A nanobody against a peptidoglycan binding-like domain

The surface covered by this nanobody combined short strands, the sides of helices and several loops of a peptidoglycan binding-like domain-containing protein from Actinophytocola. The structures and effects described here were all computed, with each effect resting on a score for the modelled interface rather than on a measurement.

Target sequence: MTHARSILAAVALTAAGVLSPLGAPSAAAATYCDAAIVWQNAYVAGNSSTLHPNCISSQGAGPNNAVSSLQLSLRDCHHRAIGVDGHFGPETRRVLTSVQASLGISADGVYGPQTARAMSHRRVGGGPCLRITF

Starting nanobody, numbered sequentially along its chain: QVQLQESGGGLVQAGGSLRLSCAASGSTDSFDVMGWYRQAPGKEREFVAAIFSGGNTYYADSVKGRFTISRDNAKNTVYLQMNSLKPEDTAVYYCAVEFFGRGYRQYWGQGTQVTVSS

Predicted structure:
């Protein structure tokens, strides 16, 4: 009778032992990255309403400056051959998946908070790339 | 090619004010980010302030509350109003502009000296 929520099922299966994962699936609508922001001296993909990097981007996103800032990090900080055109296309997904694998995180081709924390980002004003926290 | 012309630097006493301007020419596009950076002798260049095309502003902690960034899109110009200046604000101030879409591009000015005397 109830419609299946594939998101909840994934969360429920992997948690070792504790609370019901159901207690807090942030099933709240995903916050999408739609802008470039400055966070801890880095250019990062963020949400224009929250001004926060806690957001998601994936294939089909853009054109927007959130995708451009992601592509800049892939190119300049993770040394991938990729254009910075603000479109999250198949090439961006493939490159992101490769970078995620090299970082030892879920290599699902989806840019989210885990990936944002694991990647290095372009420093405002130049200089070495840096990681962010949140 | 995009050229950035900075102005408004100079010598000022502590507690004083200066207004820096940076006009961009050679492009009809609006920039996604316009910003100010500074470099004191013997130090790395550091971020001062940025303003995005949507109007959001960001400041380094050391200048928050004293400096105000603004932009005039019709003139492709960014301003830095610097109030309550301190000797530690002495530096070469650089303007920079960036596009994030349609091929990333970044342009820098040549810098303008700001000297704050005791």

Each variant was compared with its parent, the best design up to that point.

Substituting F to I at position 52, in CDR2, gave a poorer predicted binder. The phenylalanine had rested against target strand residues A36, I37 and V38, whereas the variant could not be placed reliably. Isoleucine is also hydrophobic, so the flat shape of the ring probably mattered.

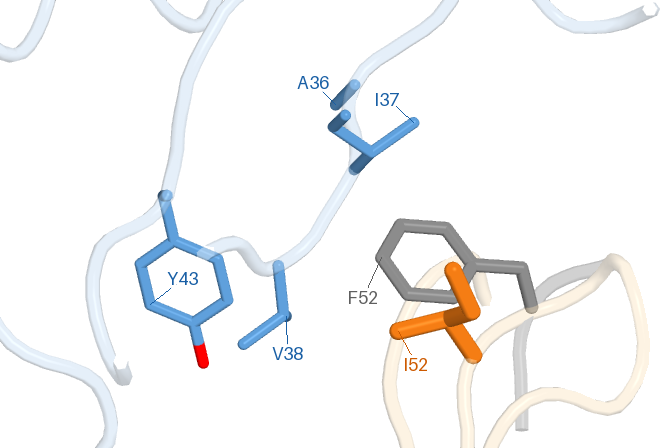
F to I at position 52 near target A36, I37, V38 and Y43, with the old side chain gray, the new one orange and target residues blue. Here and below, any dashes link polar atoms that lie close in one sampled model; a bond that most other predictions lack is treated as absent in the text.

With Y to H at position 58, also in CDR2, computed binding stayed about level. Both rings lay against target V38, suggesting that the smaller one sufficed. A hydrogen bond from binder Y37 to target Y43 disappeared without evident cost. The parent was retained.

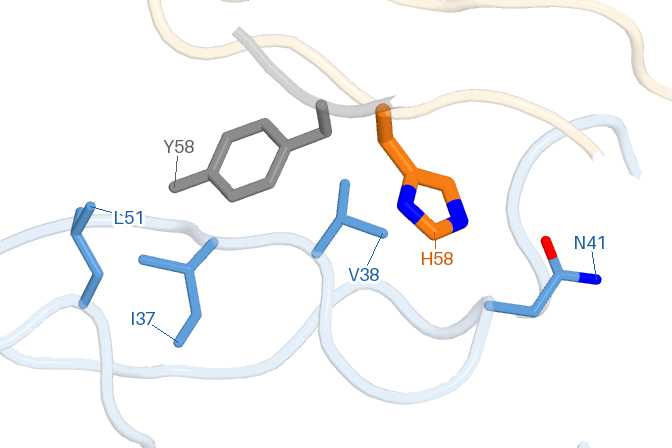
Y to H at position 58, with target I37, V38, N41 and L51.

A CDR3 variant combining F to Q at position 100 with R to H at position 102 came out behind in the prediction. F100 had contacted target A36, Y43, N65, S68 and L72, while R102 only grazed V84 and D85. No dependable pose emerged. Replacing a well-surrounded ring with a polar amide was the likelier cause, although neither substitution was tested alone.

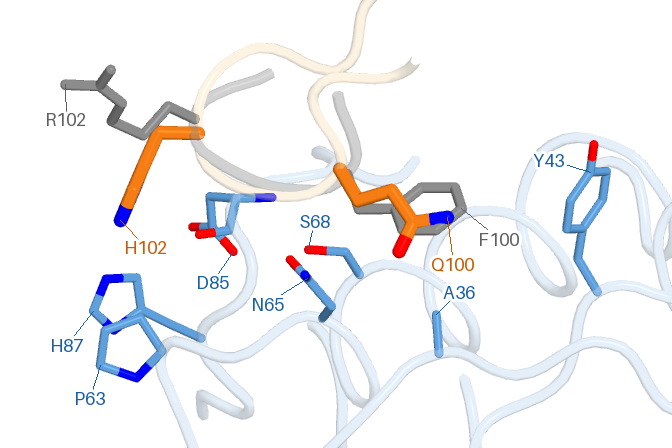
F to Q at position 100 and R to H at position 102, with target A36, Y43, N65, S68 and D85.

Y to D at position 104, in CDR3, was inferior by the score. The tyrosine had leaned on target L72 and R122 and hydrogen-bonded to the arginine. Aspartate might have paired with that positive charge, but its variant had no well-defined pose, suggesting that charge could not replace the ring.

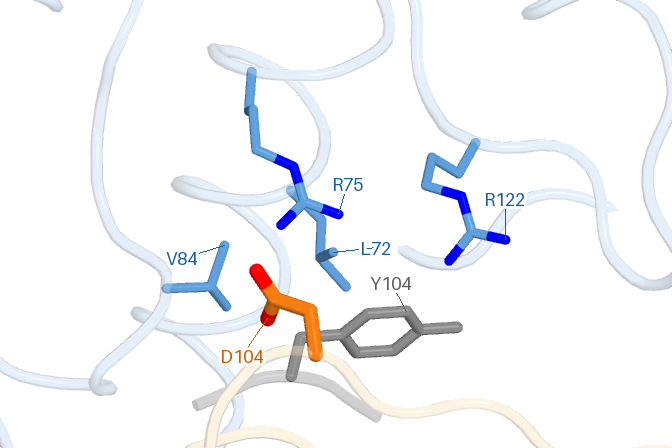
Y to D at position 104, overlaid on the parent's pose, with target L72, R75, V84 and R122.

Computed binding went up sharply with G to L at position 101, in CDR3. Glycine had only brushed target N65, S68 and D85, whereas leucine reached N64, and the bond from binder Y37 to target Y43 was lost. One new contact hardly explained so large a gain, though a side chain may also have restrained the loop. This variant became the parent.

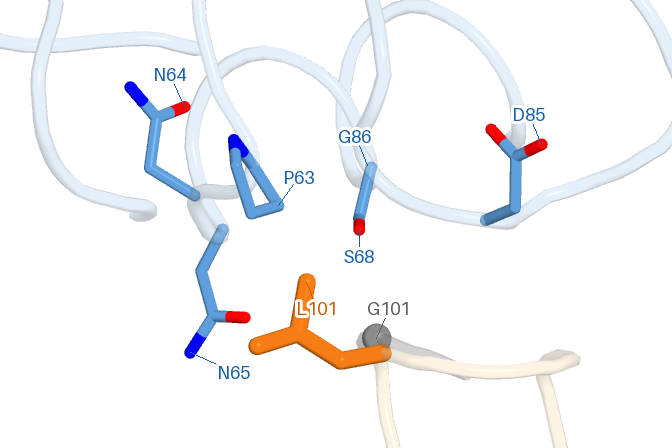
G to L at position 101, with target N64, N65, S68 and D85.

Pairing D to S at position 32, in CDR1, with Y to N at position 58 produced a better predicted binder, and both were carried forward. D32 had hydrogen-bonded to target N65, but serine made no lasting contact. N58 stayed against target I37 and V38 and added a hydrogen bond to the V38 backbone.

The pose also shifted. Binder F31 met target N65 and S68, and binder V33 met Y43, while F100 left N65 and S68 and L101 left N64. The gain could not be assigned to either substitution alone.

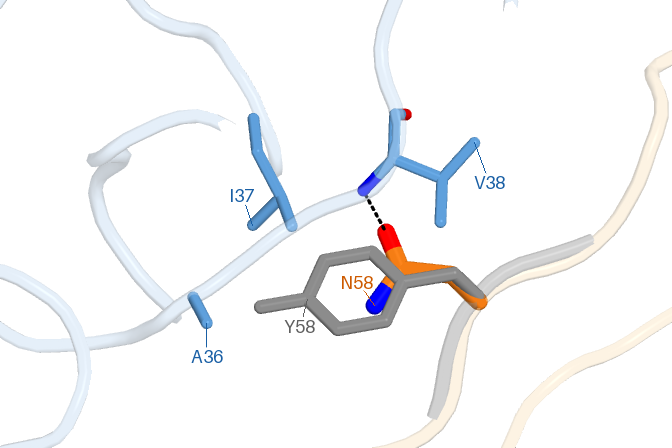
Y to N at position 58, with the old binder overlaid on the new pose beside target A36, I37 and V38.

The variant with E to V at position 98, in CDR3, came out far behind in the prediction. Glutamate had lain against target Y43 and hydrogen-bonded to both that residue and the G125 backbone. Valine, short and nonpolar, scarcely reached Y43, and binder Y37 also lost its bond to G125. New hydrogen bonds from binder Y37 to target Y43 and binder S53 to target N65 evidently did not compensate.

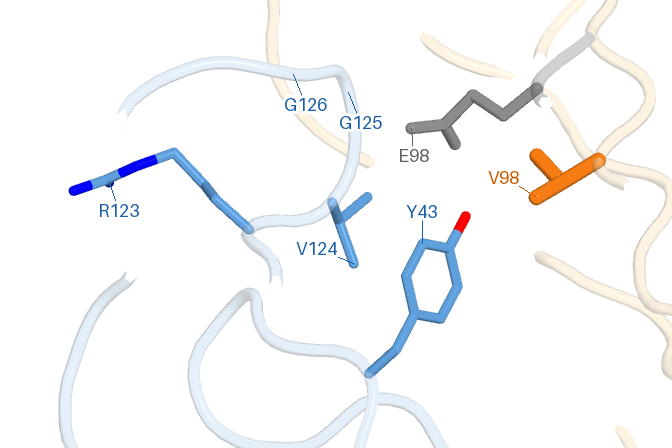
E to V at position 98, with target Y43, V124, G125 and G126.

L to S at position 101 proved superior by the score and supplied the next parent. In the shifted pose, leucine had been resting against target V84. Serine hydrogen-bonded to that residue's backbone instead, suggesting that a small polar group suited this spot better than nonpolar contact.

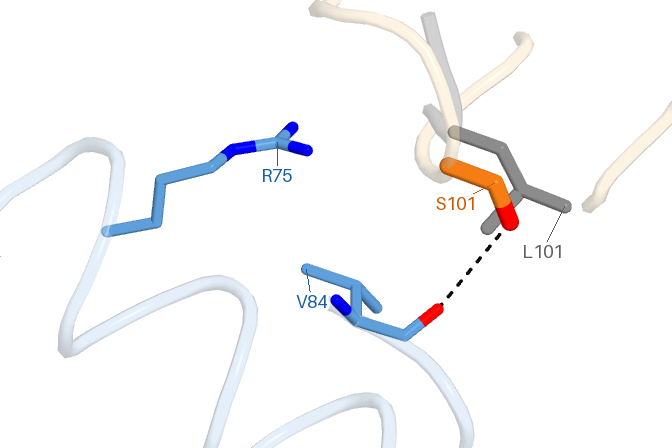
L to S at position 101, with target R75 and V84.

Together, F to M at position 100 and Y to I at position 104 sent computed binding steeply down. Methionine preserved the contacts with target Y43 and L72 and the bond from its own backbone to R75. Isoleucine touched target D76 and R122 but lost the tyrosine's contact and hydrogen bond with G126. Binder Y37 and E98 both lost their bonds to the G125 backbone, and E98 formed a salt bridge with target R122. The contacts pointed toward position 104, without isolating it.

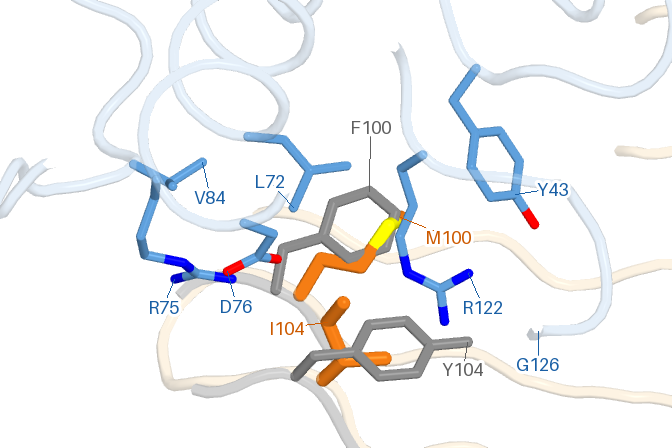
F to M at position 100 and Y to I at position 104, with target Y43, L72, R75, R122 and G126.

Y to R at position 104 made a much poorer predicted binder. Arginine still touched target R122, but brought like charges together and lost G126. Again both bonds to G125 vanished, despite an E98 salt bridge to R122 and a new contact between binder F31 and target V84. Repulsion may have contributed, but the pattern shared with isoleucine suggested that tyrosine helped hold this target loop against the binder.

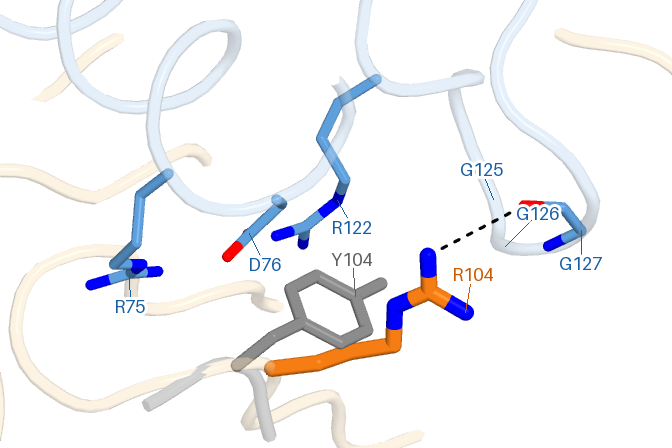
Y to R at position 104, with target R75, D76, R122, G125 and G126.

E to D at position 98 was far inferior by the score, and the complex could not be modelled with confidence. Aspartate keeps the charge but is one methylene shorter. As with valine, it probably lacked the reach to bridge target Y43 and the G125 backbone.

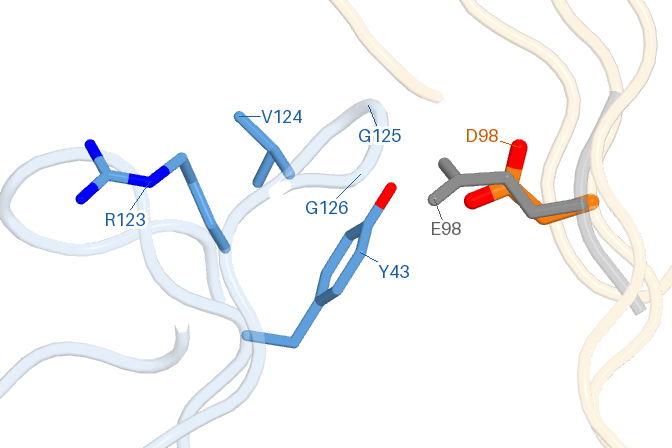
E to D at position 98, overlaid on the parent's pose, with target Y43, V124, G125 and G126.

After N to R at position 56, in CDR2, computed binding dropped heavily. Asparagine had hydrogen-bonded to the backbone of target A36, and the variant found no reliable placement. A long, charged side chain may have been hard to fit so close to the strand.

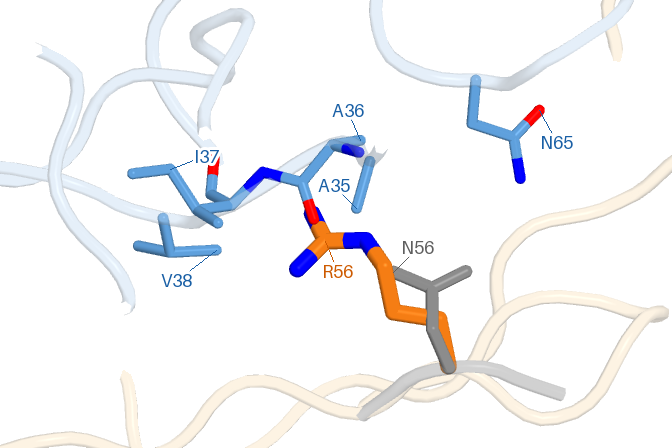
N to R at position 56, overlaid on the parent's pose, with target A35, A36, I37 and V38.

S to F at position 101 fell far behind in the prediction. The hydrogen bond to the target V84 backbone disappeared, and the ring made only glancing contact with R75. Leucine had at least rested against V84, whereas the rigid ring apparently found no comparable fit.

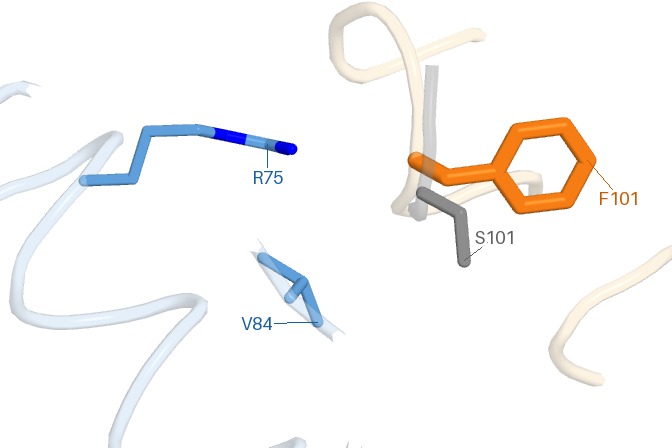
S to F at position 101, with target R75 and V84.

A much poorer predicted binder resulted from F to Y at position 52. In this parent the phenylalanine sat against target A36 and Y43, and adding a hydroxyl left the pose uncertain. Taken with the isoleucine result, this suggested a snug site suited to a plain aromatic ring.

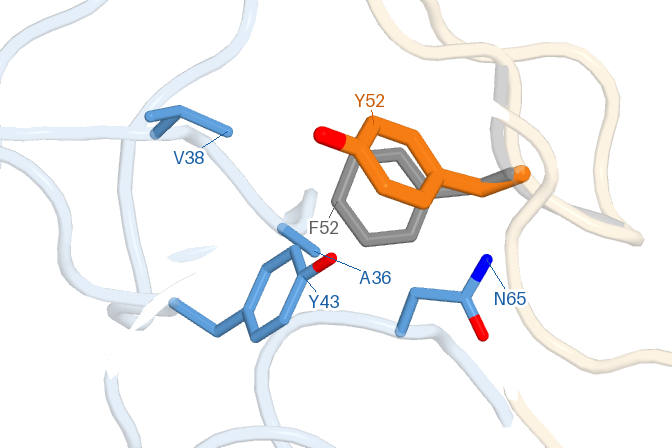
F to Y at position 52, overlaid on the parent's pose, with target A36, V38, Y43 and N65.

With N to D at position 58, computed binding went far down. Asparagine had touched target I37 and V38 and bonded to the V38 backbone, while the variant had no trustworthy pose. Aspartate is similar in size but cannot donate a hydrogen bond. Since tyrosine and histidine had been tolerated earlier without that bond, negative charge against the strand probably added to the penalty.

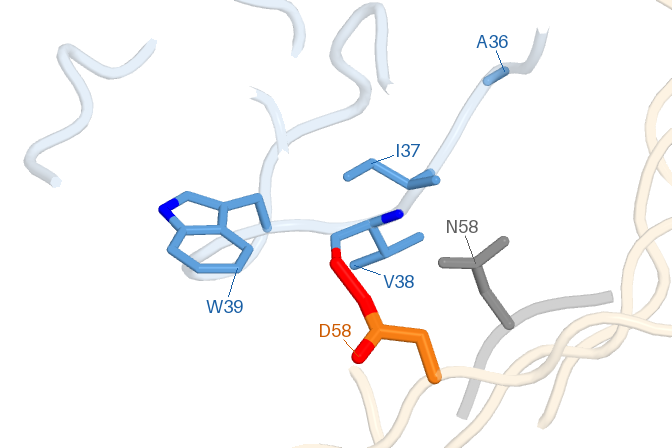
N to D at position 58, with target A36, I37, V38 and W39.

The best design overall carried D to S at position 32, Y to N at position 58 and G to S at position 101. It came out far ahead of the start in the prediction, with a confidently modelled interface.

Final sequence: QVQLQESGGGLVQAGGSLRLSCAASGSTDSFSVMGWYRQAPGKEREFVAAIFSGGNTNYADSVKGRFTISRDNAKNTVYLQMNSLKPEDTAVYYCAVEFFSRGYRQYWGQGTQVTVSS

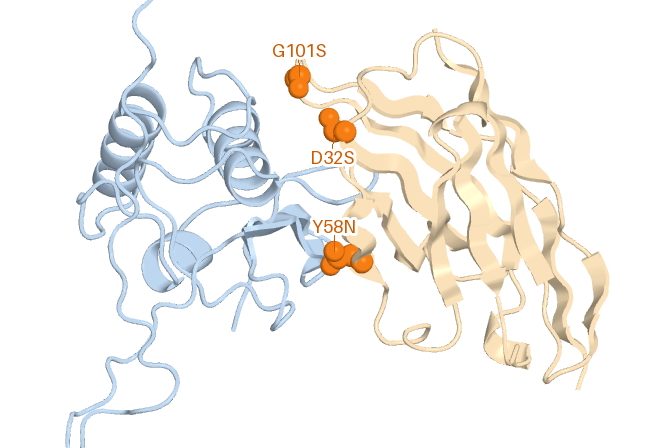
The whole final complex, with the target pale blue, the binder pale orange and side chains that differ from the start as orange spheres.

For this target, the predictions favored aromatic contacts combined with hydrogen bonds to its backbone. Binder F52 and F100 met target Y43, as did V33, and E98 linked Y43 to G125. Binder Y104 engaged target R122 and G126, while framework residues Y37, F47 and W108 covered V124 and G125. Compact, neutral polar side chains suited positions 56, 58 and 101, where two asparagines and a serine bonded to the backbone at target A36, V38 and V84.

The predictions disfavored shortening E98, replacing Y104 with a charged residue, exchanging F52 for isoleucine or tyrosine, and placing arginine at 56, aspartate at 58 or phenylalanine at 101. Keeping F100 was also favored, though it was only ever changed alongside another residue.